# A helical minibinder on a cyclophilin-like fold

The starting design is a 73-residue minibinder that lays its helix 3 across strands and loops of a cyclophilin-like fold protein from Bacillota.

Target: MNDLGYSFSEEPNDRDDTASQRQISVRIDDNTIVYALNDGSAADSLYEMLPLSVEVEDYSTNEKIFYPEEGLDTSNSPLAQGGSGTLAYYEPWGDVVFFYGEYNENPGLFELGQIVSGEELINQMSGTITIEIAE

Starting binder: NQEEEREEIRERMRKTIADIIDKINELIEILNSKGIEGILENEKALRYVMRLITDIVVLSTELIELYKELQQQ

Predicted complex (target, then binder):
């Protein structure tokens, strides 16, 4: 679902709940990755910080991470459930995680959102990335 | 049934143990490559090591809770 076709008072239908989900873009040079954020408090915290320009680092064999300047509020956030393409926050260390491989559930790992497009590009992230609200 | 619940707990324990072992092995590899002083002198290496240690602590705590659950079944 894209934003095409809506107008000023466009939303009298409940069937498009996925169309109302907040999206963010992660830009790497000429490439863009898109995530859909959930409604949790940690996702709210991240969204309110955008736009961001941050250095991404590698961790393990399946994670790209960055450290937001302020910790995200996990008081009302779901735990991450596994699967490549999860955007998560690891509260015990304070890093945001872009998963590009399978991972196990972890009590410190809170979900922020899920990949919408560009999943194959995640493992190529390096250097400085830009994160912003998606149109 | 109770035996299915116990087996589910055991499976979660297996995955948690395997994950801990993988993190320990990665830590050992870094220690062999850089040594303690090499890690302490490199801020990126130190952050990485501390993330590994944090993971191990969190996973160990989860493993203890799973063991307690298994005893209650």
């Amino acid at each position: 679902m894209n934003d095409l076709g809506y107008s000023f008072s466009e939303e009298p239908n409940d069937r498009d709940d996925t169309a109302s989900q907040r999206q963010i873009s992660v830009r790497i040079d000429d490439n863009t990755i898109v995530y859909a954020l959930n409604d949790g408090s940690a996702a709210d915290s991240l969204y309110e910080m955008l736009p961001l320009s941050v250095e991404v680092e590698d961790y393990s064999t399946n994670e790209k991470i960055f450290y937001p300047e302020e910790g995200l509020d996990t008081s009302n956030s779901p735990l991450a459930q596994g699967g490549s393409g999860t955007l998560a926050y690891y509260e015990p260390w304070g890093d945001v995680v872009f998963f590009y491989g399978e991972y196990n559930e972890n009590p410190g790992l809170f979900e922020l959102g899920q990949i919408v497009s560009g999943e194959e590009l995640i493992n190529q992230m390096s250097g400085t990335i830009t994160i912003e609200i998606a149109e | 049934n109770q035996e299915e619940e116990r087996e589910e707990i055991r499976e979660r324990m297996r995955k948690t143990i395997a994950d801990i072992i993988d993190k320990i092995n990665e830590l050992i590899e870094i220690l062999n490559s850089k040594g303690i002083e090499g890690i302490l002198e490199n801020e990126k290496a130190l952050r990485y090591v501390m993330r590994l240690i944090t993971d191990i602590v969190v996973l160990s705590t989860e493993l203890i809770e799973l063991y307690k659950e298994l005893q209650q079944q």

Helix 3 meets the target's aromatic Y59, Y90 and W93, several acidic side chains, and prolines P92 and P107. All structures and binding effects here are computed, not measured. Each step alters the running best, initially this design, and is compared with it.

## The middle of helix 3

Step 1. Binder R51 lies against target Y59, Y90 and W93 and forms salt bridges with E63 and D95. Does R51D enhance affinity?

Prediction: No, it is greatly diminished. No reliable pose emerges. Aspartate probably fails to reach across the rings and brings negative charge to an acidic site.

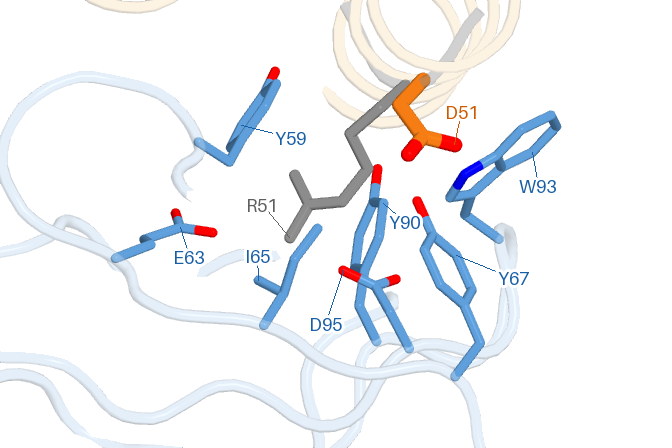
R51D laid onto the earlier pose near target Y59, E63 and D95, with the old side chain gray, the new orange and target residues blue. The close-ups each come from a single predicted structure, whose polar contacts are dashed; the text follows the consensus of the predictions, so the two can differ.

Step 2. Binder Y48 rests on target Y59 and hydrogen-bonds to the S60 backbone. Would Y48F be a gain or a loss for binding?

Prediction: A loss. Phenylalanine touches both residues, and binder E26 gains a bond to S60, but the tyrosine's hydrogen bond is gone, suggesting that its hydroxyl matters.

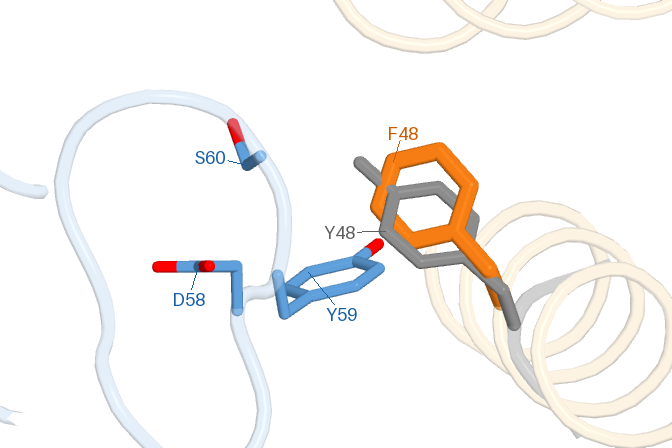
Y48F beside target D58, Y59 and S60.

## Along helix 1

Step 3. Binder K15 grazes target N104, while T16 has no lasting contact. Are K15N and T16A worth making together?

Prediction: Probably, yes; binding improves. N15 settles against target N104, and A16 makes no steady contact. The closer fit may help, but neither replacement can be credited alone. Both carry forward.

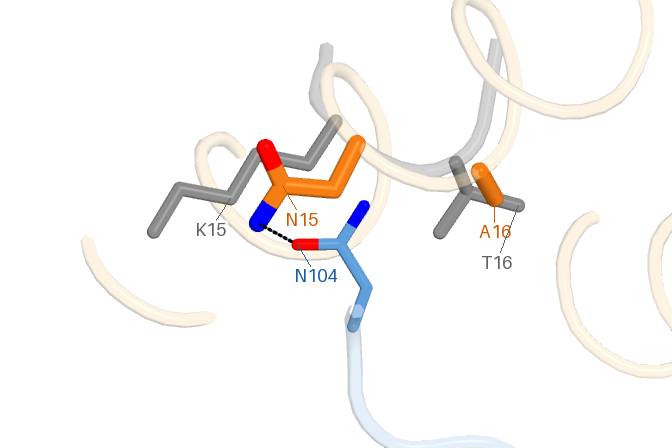
K15N and T16A with target N104.

Step 4. Binder K23 only brushes target Y59 and S60. Is there any binding benefit from K23E?

Prediction: No benefit, no harm. Glutamate scarcely reaches target Y59, which may be why reversing the charge matters little. Lysine stays.

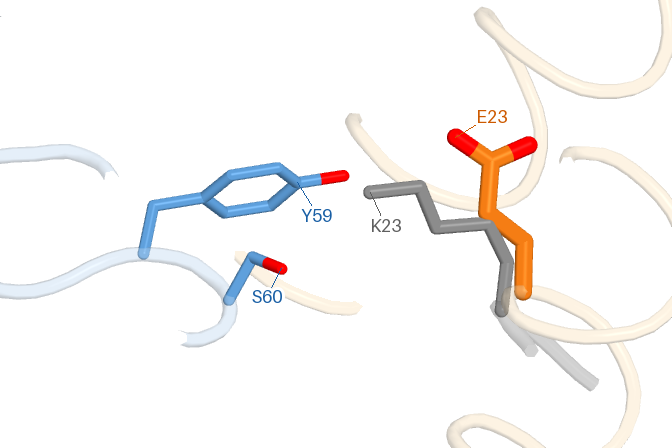
K23E near target Y59 and S60.

Step 5. Binder E26 makes only glancing contact with target S60. With E26N, would the binder hold on more firmly?

Prediction: No, far less firmly. The model finds no dependable pose, a result that so faint a contact does not explain.

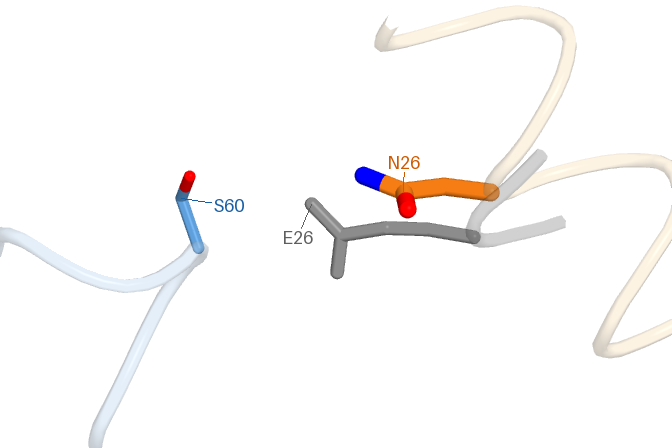
E26N near target S60.

Step 6. Binder K23 still sits just at the edge of target Y59 and S60. After K23R, does binding go down?

Prediction: No, it goes up instead. Arginine lies against target Y59 and hydrogen-bonds to it, plausibly through its longer reach and broad guanidinium group. K23R joins the running best.

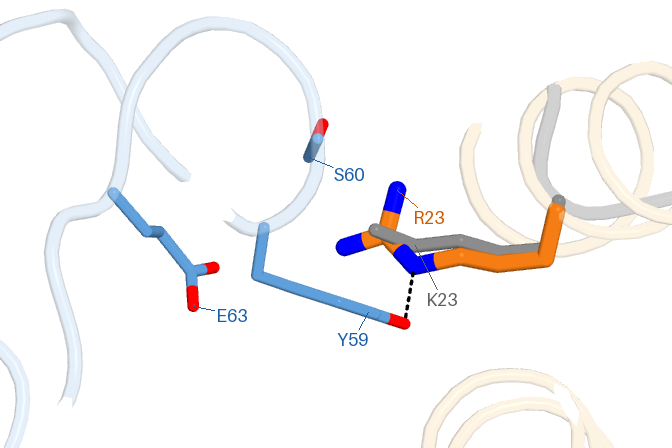
K23R near target Y59, S60 and E63.

## Helix 3 and the proline loops

Step 7. Binder R51 bridges target E63 and D95 amid the aromatic rings, and V58 covers target P92 and P107. Does combining R51K and V58Y enhance affinity?

Prediction: No, it is sharply diminished. Lysine keeps the rings and the D95 bridge but loses E63. Tyrosine extends to target N106 and G108, while binder N15 and R23 lose their contacts. Either the missing bridge or the added bulk could be responsible.

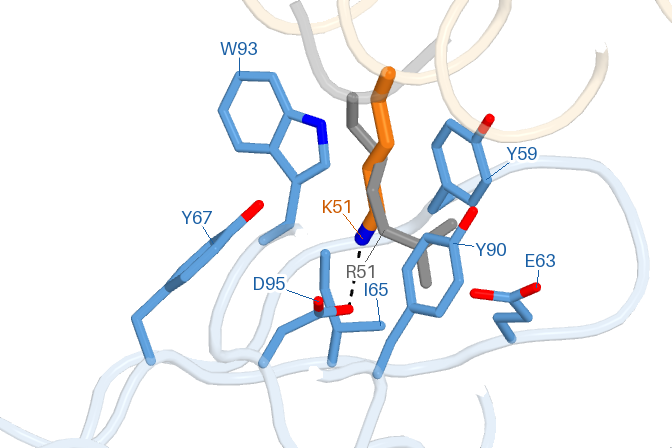
R51K among target Y59, E63, Y90, W93 and D95.

Step 8. Binder T54 nestles against target Y90, P92 and W93. Would T54S be a gain or a loss?

Prediction: A loss. Serine hydrogen-bonds to target Y90 but gives up the packing, so threonine's methyl group seems more useful here than extra polar bonds.

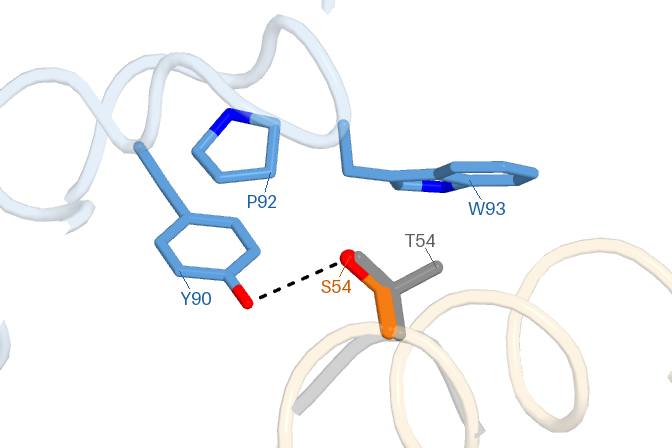
T54S beside target Y90, P92 and W93.

Step 9. Binder E62 leans on target P107. Is E62F worth making?

Prediction: Probably, yes; a gain in binding is expected. Phenylalanine covers target P107 and E105, and binder D55 and L59 now engage target N106. An aromatic face likely suits proline better than a carboxylate does, especially near another acid. E62F is kept.

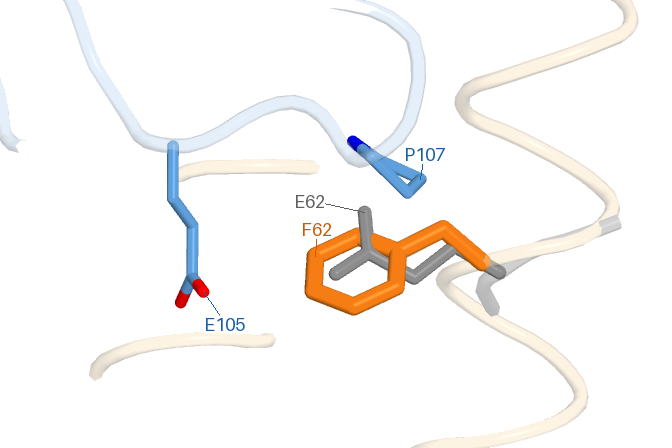
E62F against target E105 and P107.

## The N104 loop and the aromatic patch

Step 10. Binder N15 rests against target N104. Does N15Q bring any binding benefit?

Prediction: No benefit, no harm. The longer amide keeps that contact, and binder R12's lost packing on target E105 apparently costs little. Asparagine stays.

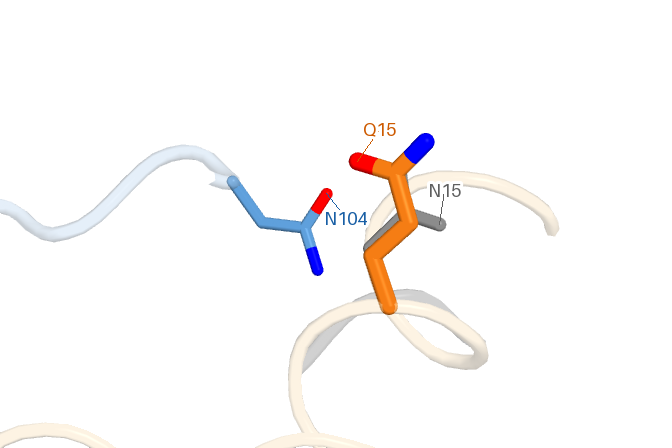
N15Q beside target N104.

Step 11. Binder D19 touches and hydrogen-bonds to target N104, while Y48 contacts target Y59 and bonds to the S60 backbone. With D19Y and Y48F, would the binder hold on more firmly?

Prediction: No, much less firmly. Y19 bonds to target N62 and lies on Y103 and N104, while F48 touches target Y59 and S60. Both original hydrogen bonds vanish. Y48F was unfavorable alone, and D19Y may add to the cost.

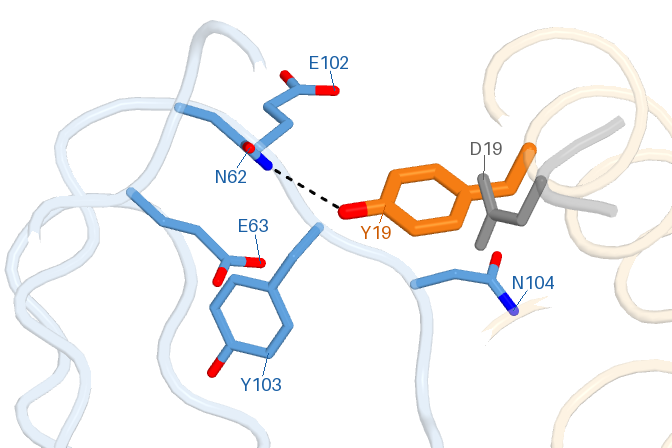
D19Y near target N62, Y103 and N104.

Step 12. Binder R12 forms a salt bridge with target E105, and R51 spans the rings to pair with target E63 and D95. After R12A and R51Y, does binding go down?

Prediction: Yes, steeply. Alanine hardly reaches E105. Tyrosine keeps the aromatic contacts, adds target I65 and hydrogen-bonds to D95. Losing the salt bridges probably outweighs this, though the two replacements' shares are unknown.

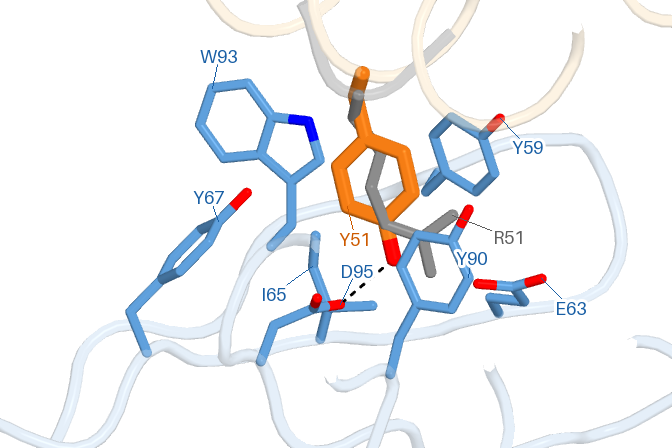
R51Y among target Y59, I65, Y90, W93 and D95.

Step 13. Binder N15 still lies against target N104. Does N15H enhance affinity?

Prediction: No, it is comparable. Histidine makes the same contact, suggesting that an amide is unnecessary. The running best is unchanged.

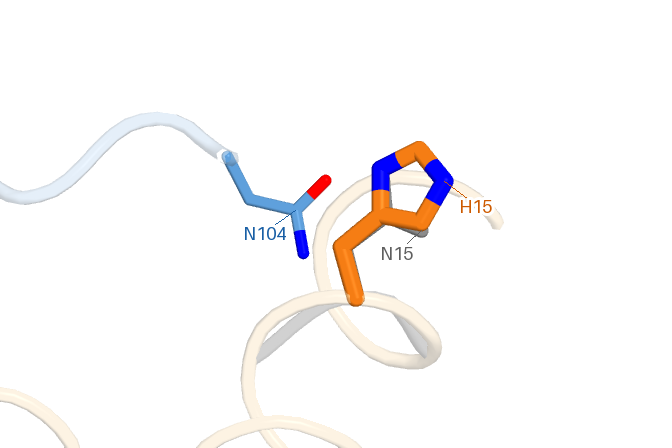
N15H beside target N104.

Step 14. Binder R51 retains its aromatic contacts and its bridges to target E63 and D95. Would R51E be a gain or a loss?

Prediction: A loss. Glutamate touches target Y59 and W93 and bonds to Y67, but puts negative charge close to D95. Repulsion and lost salt bridges are likely causes; its extra length may explain why it retains a pose where aspartate did not.

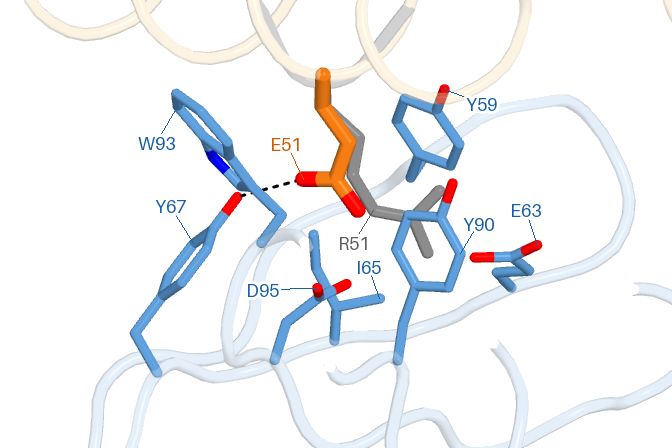
R51E among target Y59, Y67, W93 and D95.

Step 15. Binder R23 lies on and bonds to target Y59, while binder L59 touches target N106. Are R23M and L59T worth making?

Prediction: Not for binding; no change is expected. Both new side chains only skim their partners, and neither is kept. Given arginine's earlier gain, the contacts do not explain this tolerance, but its hydrogen bond appears dispensable in this combination.

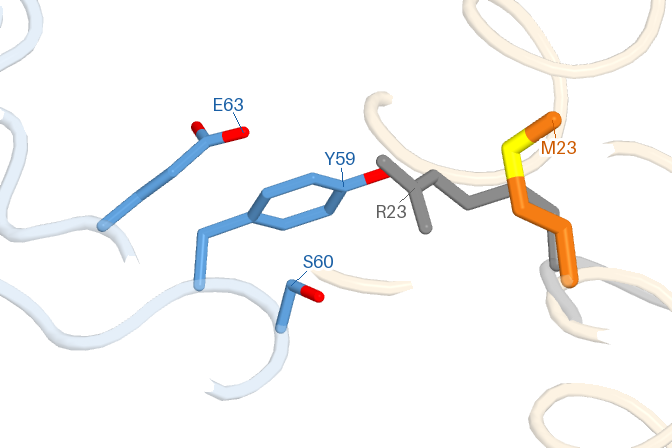
R23M near target Y59, S60 and E63.

Step 16. Binder D19 holds target N104 through packing and a hydrogen bond. Is there any binding benefit from D19Y alone?

Prediction: None; it is a liability. The ring lies on target Y103 and N104 without that bond, and binder N15 loses its N104 contact. A small hydrogen-bond acceptor seems to fit this loop better.

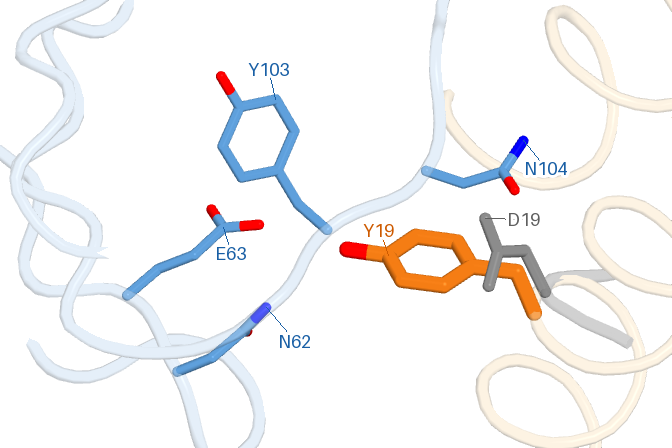
D19Y beside target Y103 and N104.

Step 17. Binder N15 has target N104 as its only partner. With N15Y, would the binder hold on more firmly?

Prediction: No, about as firmly as before. Tyrosine also rests on N104, while binder R12 loses its packing on target E105. The position seems to accept varied sizes, and asparagine remains.

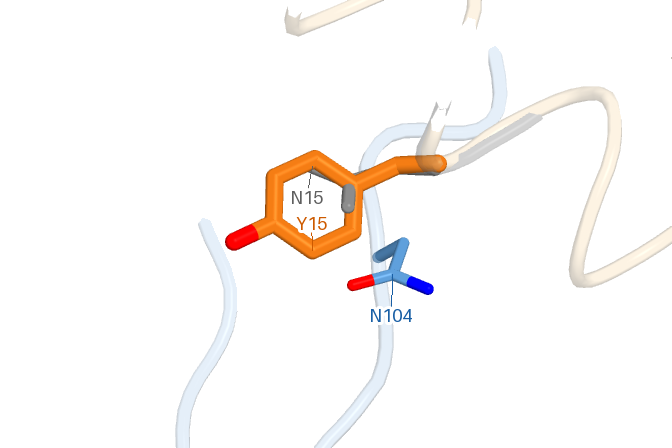
N15Y beside target N104.

Step 18. Binder T54 now contacts target Y90 and P92. After T54I, does binding go down?

Prediction: No, it stays level. Isoleucine keeps both contacts and adds target W93. Together with the serine result, this suggests that a branched side chain matters more than a hydroxyl. Threonine stays.

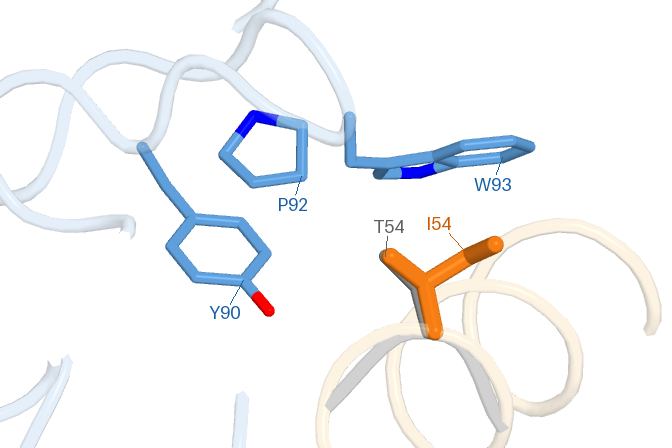
T54I beside target Y90, P92 and W93.

## What this target wants

The best design overall carries K15N, T16A, K23R and E62F. It has a confidently modelled interface and is predicted to bind far better than the start.

Final binder: NQEEEREEIRERMRNAIADIIDRINELIEILNSKGIEGILENEKALRYVMRLITDIVVLSTFLIELYKELQQQ

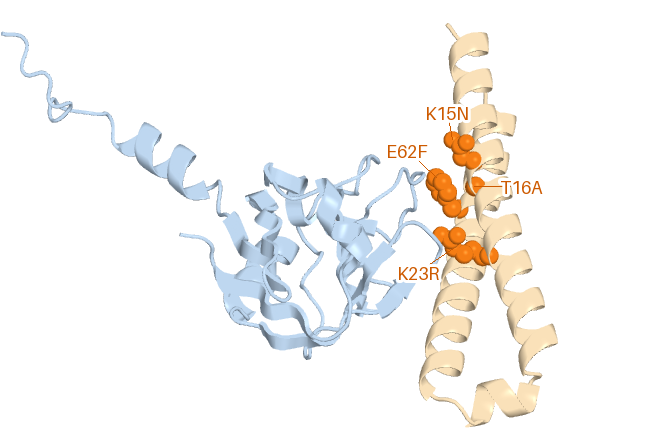
The whole final complex, with the target pale blue, the binder pale orange and side chains that differ from the start as orange spheres.

On binder helix 3, the predictions favor arginine at 51, spanning the target's aromatic rings and pairing with its E63 and D95. They also favor tyrosine at 48 for the target's S60 backbone, threonine or isoleucine at 54 against its Y90 and P92, and phenylalanine at 62 over its P107. Binder R47, M50, L52, D55 and V58 contribute further contacts, but none was varied alone.

On binder helix 1, they favor aspartate at 19 for target N104 and arginine over lysine at 23, although methionine is tolerated there alongside L59T. Position 15 accepts asparagine, glutamine, histidine or tyrosine.

The predictions argue against an acid at binder position 51, serine at 54, phenylalanine at 48, tyrosine at 19 and, for unclear reasons, asparagine at 26. They also disfavor the pairs R51K with V58Y and R12A with R51Y.